# Designing a minibinder for a bacterial HicA toxin

The target is a bacterial HicA family toxin from a type II toxin-antitoxin system.

Target sequence: MATLKIRDINKALLKKGFFSQESDHTFFYLFVNGQKTSIWTKYSHGEKEIGNPLIAQMASQTKLEKDQFMDLIRCPLSKEKYIDILKNNGHIK

Starting binder: DDEKVDKFEEILKKRVNEELYQKAKKYRDNPLFRFFVSQFLAILDDVEDDPELIKATAKLIFKILDNQ

This is the structural model for those sequences.
Amino acid sequence: MATLKIRDINKALLKKGFFSQESDHTFFYLFVNGQKTSIWTKYSHGEKEIGNPLIAQMASQTKLEKDQFMDLIRCPLSKEKYIDILKNNGHIK
Amino acid sequence: DDEKVDKFEEILKKRVNEELYQKAKKYRDNPLFRFFVSQFLAILDDVEDDPELIKATAKLIFKILDNQ
């Protein structure tokens, strides 16, 4: 069973080019060269940690396999490599 | 909201650098800037201990604004 702390998610996503927006959920939108892309993810307010179901959902939203998403949050997947993955898969230009 | 922009400017001046502080002052009255500041401050508690992350986030905000 894997868990991620929301604090670590917030820090990692900001580091990797996302920017947050608060509404009924906390949304993160990916920007590349100052331009908003179609890539986003979200989590519900009040969470301190998330488990496998939400991790899988956030991985899908960020266009990653679960292992890649864990690497995005836990650091070995860099911003530059993440952007390369998205370009190679046709999700961004 | 003046209070949020004042706080953001203070954070940049005291914990980041003068260059980004001056850029925040330049954009102070821009509605999009004020929106981004409000959104960043909403999660500030999670990131306030990391000046390099604050710097990177400010640079993203300004990059977005420069593209307008």
């Amino acid at each position: 069973m894997a868990t991620l702390k929301i604090r670590d998610i917030n820090k990692a996503l900001l580091k990797k080019g996302f920017f947050s927006q608060e509404s009924d959920h906390t949304f993160f939108y990916l920007f590349v060269n100052g331009q908003k892309t179609s890539i986003w993810t979200k989590y519900s307010h009040g969470e301190k940690e998330i488990g496998n179901p939400l991790i899988a959902q956030m991985a899908s939203q960020t266009k990653l396999e679960k292992d890649q998403f864990m690497d995005l949050i836990r650091c070995p997947l860099s911003k530059e490599k993440y952007i390369d993955i998205l370009k190679n898969n046709g999700h961004i230009k | 909201d003046d209070e949020k922009v004042d706080k953001f400017e203070e954070i940049l001046k005291k914990r980041v650098n003068e260059e980004l502080y001056q850029k925040a002052k330049k954009y102070r009255d821009n509605p999009l800037f004020r929106f981004f500041v409000s959104q960043f401050l909403a999660i500030l508690d999670d990131v306030e201990d990391d000046p390099e992350l604050i710097k990177a986030t400010a640079k993203l905000i300004f990059k977005i604004l420069d593209n307008q």

Every structure and binding outcome here is computed rather than measured.

## Around the target's F19 and L14

What does F to Y at binder position 36 do?

Prediction: Computed binding drops sharply. F36 rests against the target's F19, and with tyrosine no reliable pose emerges. The added hydroxyl may be hard to accommodate in a hydrophobic contact.

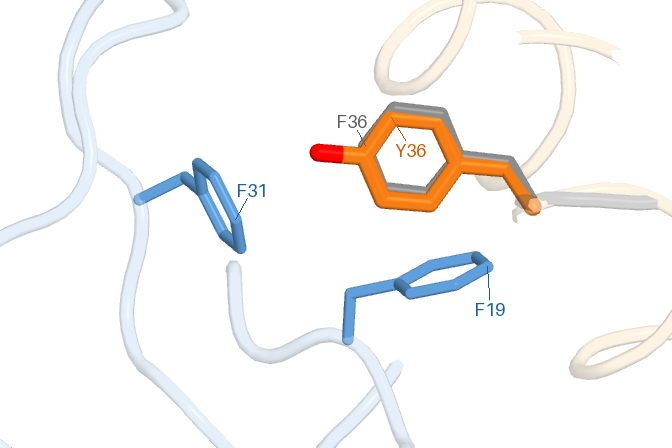
F to Y at position 36, overlaid on the earlier pose near F19 and F31, with the old side chain gray, the new one orange and target residues blue. Dashes in these pictures mark polar contacts in a single prediction; a bond that most other predictions lack is treated as absent in the text.

What about D to L at position 46 with L to Q at position 60?

Prediction: The pair is expected to weaken binding greatly. Position 46, in a loop, loses hydrogen bonds to the target's R7 and N10. Position 60, in helix 4, trades packing on the target's F19 and F31 for backbone hydrogen bonds at G17 and F18. Either could be responsible.

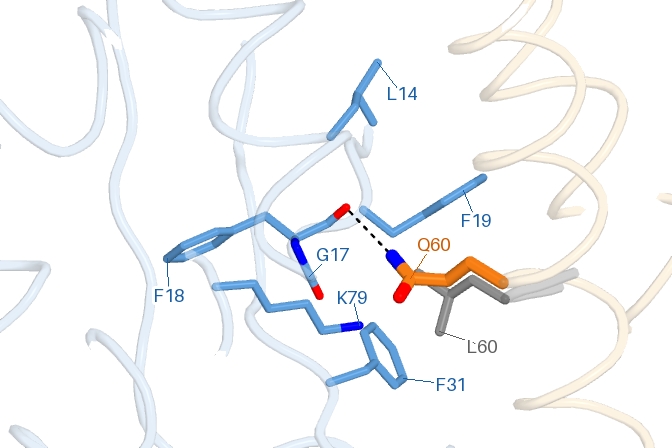
L to Q at position 60, near the target's G17, F18, F19 and F31.

How does L to D at position 53 fare?

Prediction: Computed binding falls steeply. L53, in helix 4, lies against the target's K11, L14 and K15, while aspartate leaves the pose uncertain. Lysines have long hydrocarbon stems, and covering them may matter more here than matching their charge.

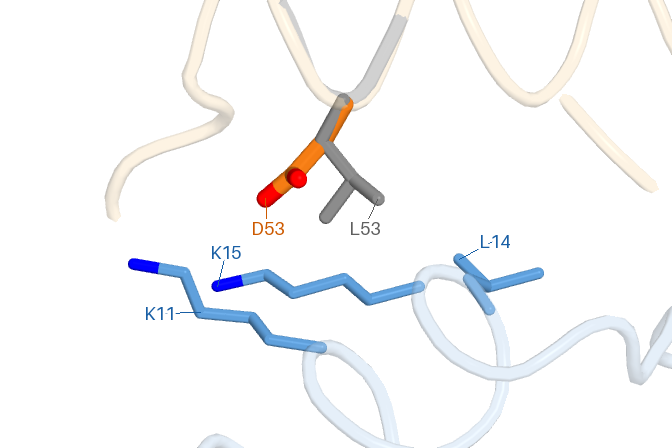
L to D at position 53, overlaid near the target's K11, L14 and K15.

And F to V at position 40?

Prediction: It is predicted to weaken binding. This helix 3 position still touches the target's F19, though valine probably fills the space less well. Binder D46 also loses its backbone hydrogen bond to the target's R7.

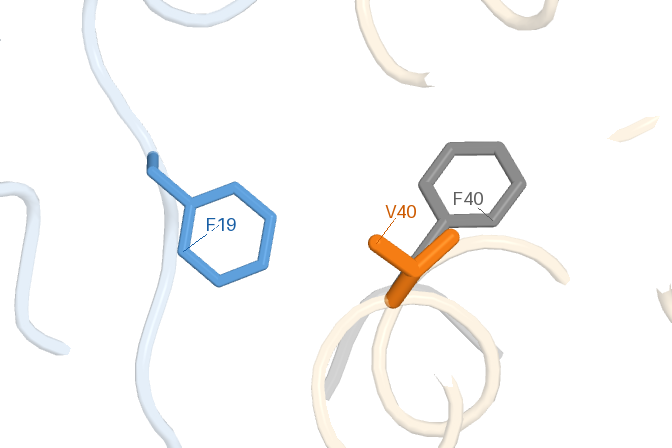
F to V at position 40, beside the target's F19.

## The end of helix 4

What follows from N to A at position 67?

Prediction: Computed binding goes far down, with no dependable pose. N67 hydrogen-bonds to the backbone of the target's N33. Alanine's side chain cannot, which may loosen this end of the helix.

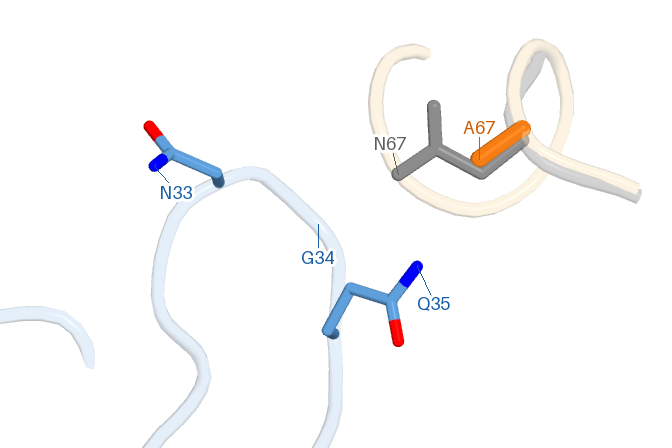
N to A at position 67, overlaid near the target's N33, G34 and Q35.

## Helix 3 and the following loop

What if F to L at position 35, F to E at position 40 and V to L at position 47 come together?

Prediction: Modelled binding is much weaker, and the pose uncertain. The original residues pack on the target's Q21, F19 and K11, respectively. A charge beside F19 could be costly, but the effects cannot be separated.

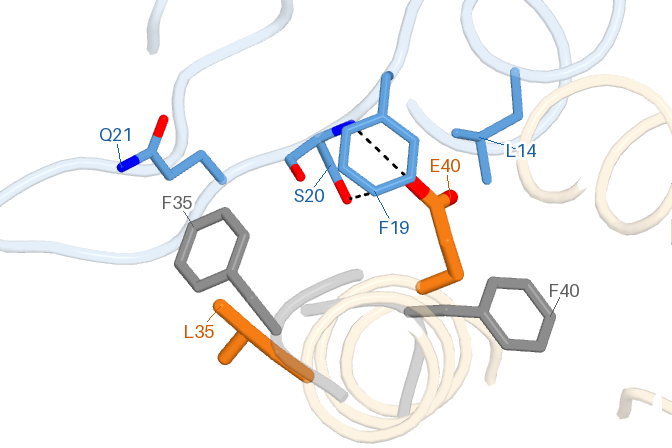
F to E at position 40 and F to L at position 35, with the target's L14, F19 and Q21.

How about F to S at position 36, I to L at position 43 and I to E at position 64?

Prediction: A large loss in computed binding follows, without a trustworthy pose. F36 covers the target's F19, I43 its L14, and I64 its F31 and G34. Making positions 36 and 64 polar plausibly strips away hydrophobic packing.

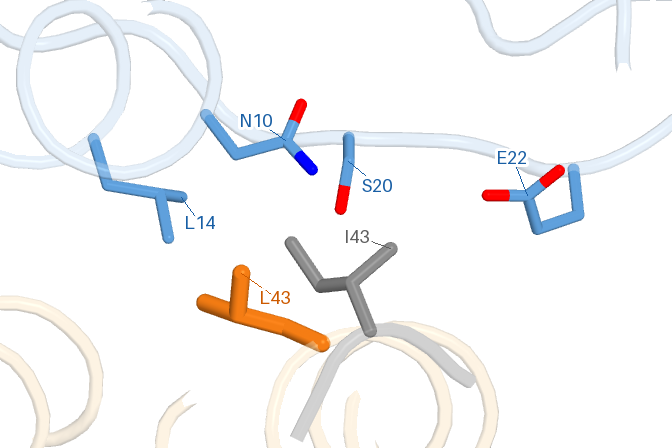
I to L at position 43, overlaid near the target's N10, L14, S20 and E22.

What comes of I to A at position 43 plus D to L at position 46?

Prediction: They are predicted to weaken binding severely, leaving the pose unresolved. Alanine has less reach toward the target's L14, and leucine lacks aspartate's polar tip near its R7 and N10. Both may contribute.

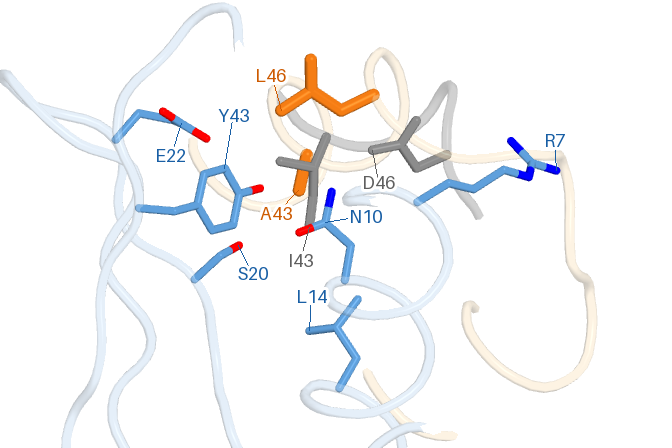
D to L at position 46 and I to A at position 43, overlaid near the target's R7, N10 and L14.

What does A to K at position 42 bring?

Prediction: Computed binding goes up, and this becomes the current lead. Alanine only grazes the target's E22, whereas lysine packs against it. Opposite charges may help too, although no salt bridge appears.

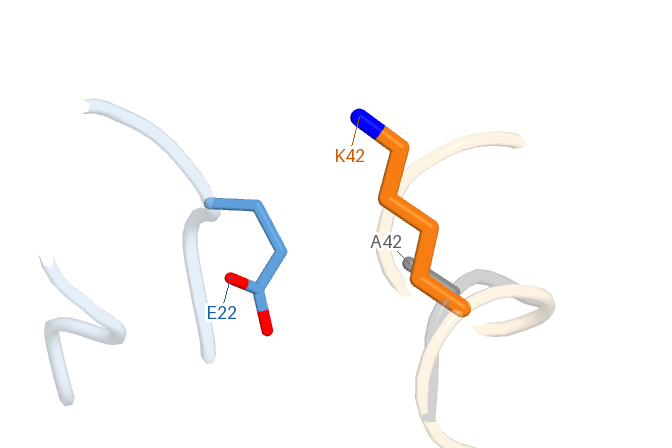
A to K at position 42, beside the target's E22.

## Across helices 3 and 4

How does the current lead take I to V at position 43 with L to N at position 60?

Prediction: Computed binding goes down. Position 43 moves from the target's L14 to its N10, S20 and E22. Position 60 keeps the target's F19, loses F31 and hydrogen-bonds to K79. Binder Q39 and F40 both come off F19, so lost packing may outweigh the gains.

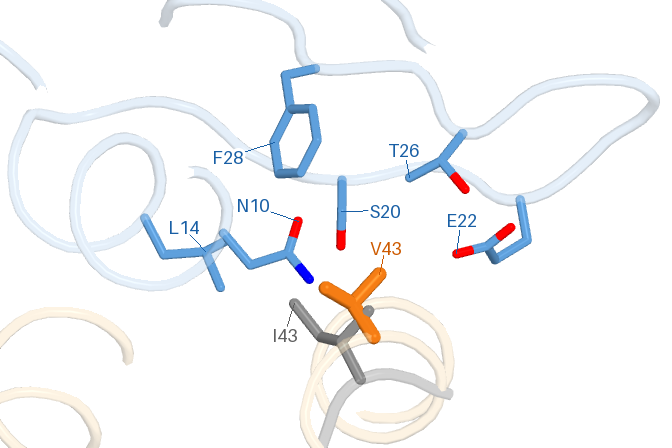
I to V at position 43, near the target's N10, L14, S20 and E22.

What about I to L at position 54 and K to E at position 63?

Prediction: The pair is predicted to strengthen binding, and both join K42 in the current lead. Position 54 has no lasting target contact before or after. Position 63 goes from packing on the target's N33 and G34 to brushing G34, which binder N67 now packs against. These contacts do not clearly explain the gain.

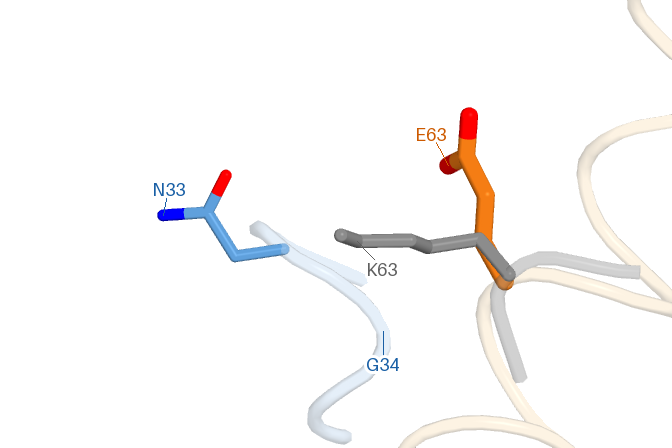
K to E at position 63, near the target's N33 and G34.

What happens with K to A at position 42 and I to L at position 43?

Prediction: Modelled binding weakens. Alanine still meets the target's E22, while position 43 shifts from its L14 to N10, S20 and F28. Giving up the helpful lysine may account for some of the loss.

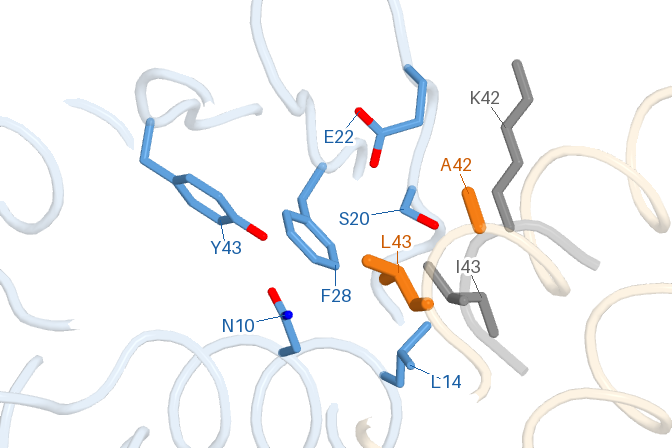
I to L at position 43 and K to A at position 42, near the target's L14, E22 and F28.

And F to Q at position 36, I to V at position 43 and L to V at position 60?

Prediction: Computed binding plunges. Positions 36 and 60 still touch the target's F19, and position 43 its L14. The partners are unchanged, so the smaller or more polar side chains may simply fit them less snugly.

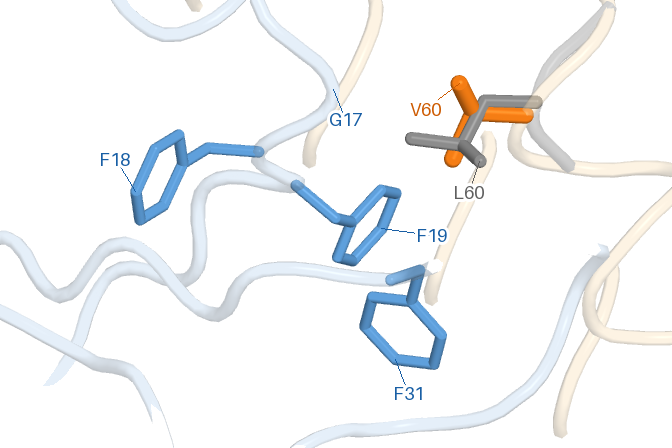
L to V at position 60, near the target's F19 and F31.

How do F to Y at position 36 and L to W at position 53 combine?

Prediction: They are expected to weaken binding drastically, and no convincing pose forms. Bulky tryptophan might crowd the target's K11, L14 and K15. However, tyrosine beside the target's F19 is already damaging alone, so this round says little about tryptophan.

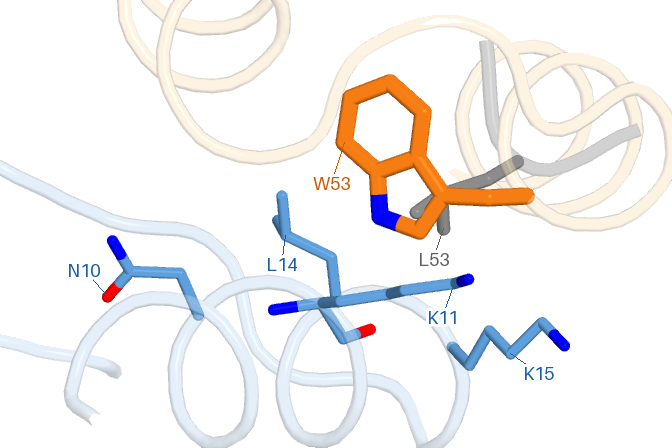
L to W at position 53, near the target's K11, L14 and K15.

What of L to V at position 44, L to N at position 60 and I to V at position 64?

Prediction: Computed binding rises, and all three enter the current lead. Position 44, previously without a steady contact, just brushes the target's L14. N60 stays on the target's F19 and adds hydrogen bonds to K79 and the L14 backbone. Position 64 extends from the target's F31 to F19 and G34. Since N60 also appears in an earlier, weaker variant, its value may depend on the other changes.

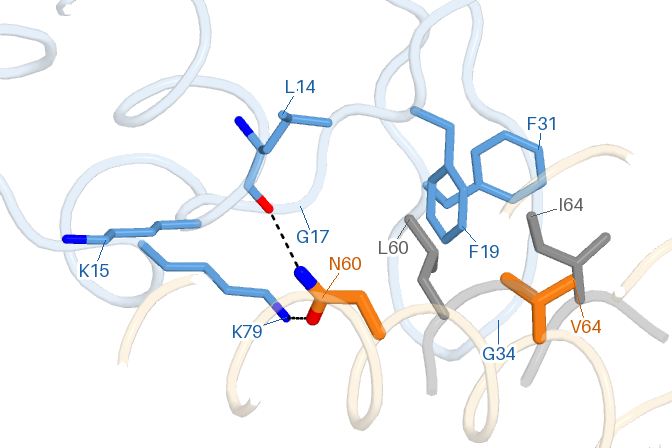
L to N at position 60 and I to V at position 64, with the target's L14, F19, F31 and K79.

## Along helix 4

What results from L to E at position 53 with E to D at position 63?

Prediction: Computed binding drops heavily. The pose shifts, and E53 forms a salt bridge with the target's K15 but loses packing on K11. Position 63 leaves the target's N33. As with aspartate earlier, an acid seems a poor substitute for L53, though here it is not tested alone.

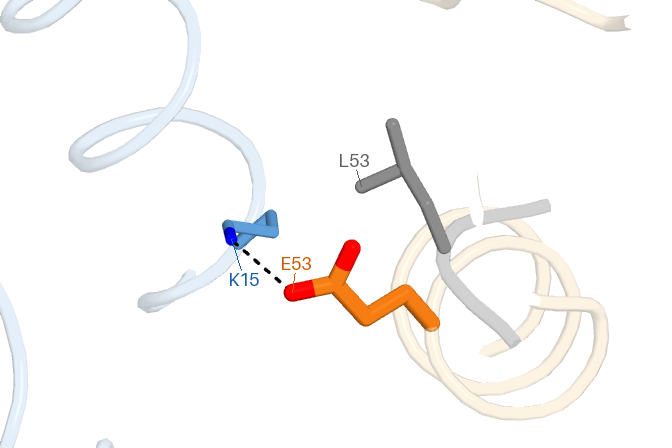
L to E at position 53 beside the target's K15, with the old binder overlaid on the new pose.

How about K to R at position 42, I to E at position 61 and V to T at position 64?

Prediction: The trio is predicted to weaken binding greatly, with no reliable pose. Arginine preserves the charge near the target's E22, but I61 and V64 both pack on its F19. Polar groups there are a plausible, unproven cause.

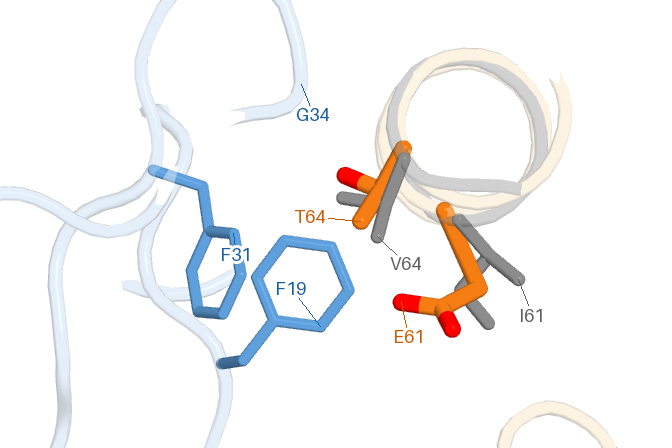
V to T at position 64 and I to E at position 61, overlaid near the target's F19, F31 and G34.

What does N to Y at position 60 do?

Prediction: Computed binding goes sharply down. Tyrosine packs on the target's K15, G17, F19 and K79 and hydrogen-bonds to the K15 backbone, but gives up asparagine's bonds to L14 and K79. Binder D46 also loses salt bridges to the target's R7 and K11, suggesting that the large ring disturbs the wider fit.

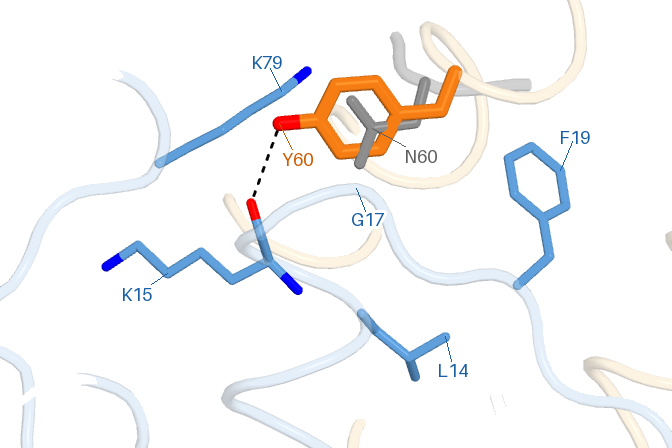
N to Y at position 60, near the target's L14, K15, F19 and K79.

## The whole interface

The best design carries K42, V44, L54, N60, E63 and V64. It has a confidently modelled interface and is predicted to bind far more strongly than the starting binder.

Final binder: DDEKVDKFEEILKKRVNEELYQKAKKYRDNPLFRFFVSQFLKIVDDVEDDPELLKATAKNIFEVLDNQ

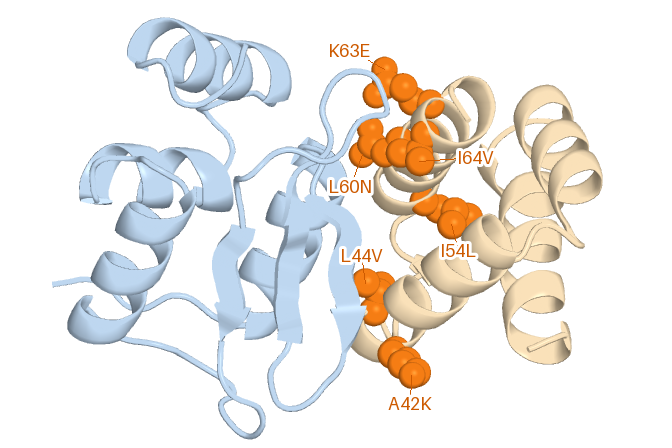
The final complex, with the target pale blue, the binder pale orange and changed side chains as orange spheres.

The predictions favor hydrophobic cover for the target's F19, F31 and L14, supplied by binder F36, F40, I43, I61 and V64, with L53 against the target's K11 and K15. Around this core, they favor binder K42 beside the target's E22, acidic D46 and D50 by its R7 and K11, and F35 and Q39 along its strand at Q21. A compact N60 reaching the target's K79 suits the final combination.

The single changes to avoid are tyrosine at binder positions 36 or 60, valine at 40, aspartate at 53 and alanine at 67, although N67 has no steady contact in the final model. Evidence from combined changes, which is less certain, also argues against charged residues at 40, 61 and 64.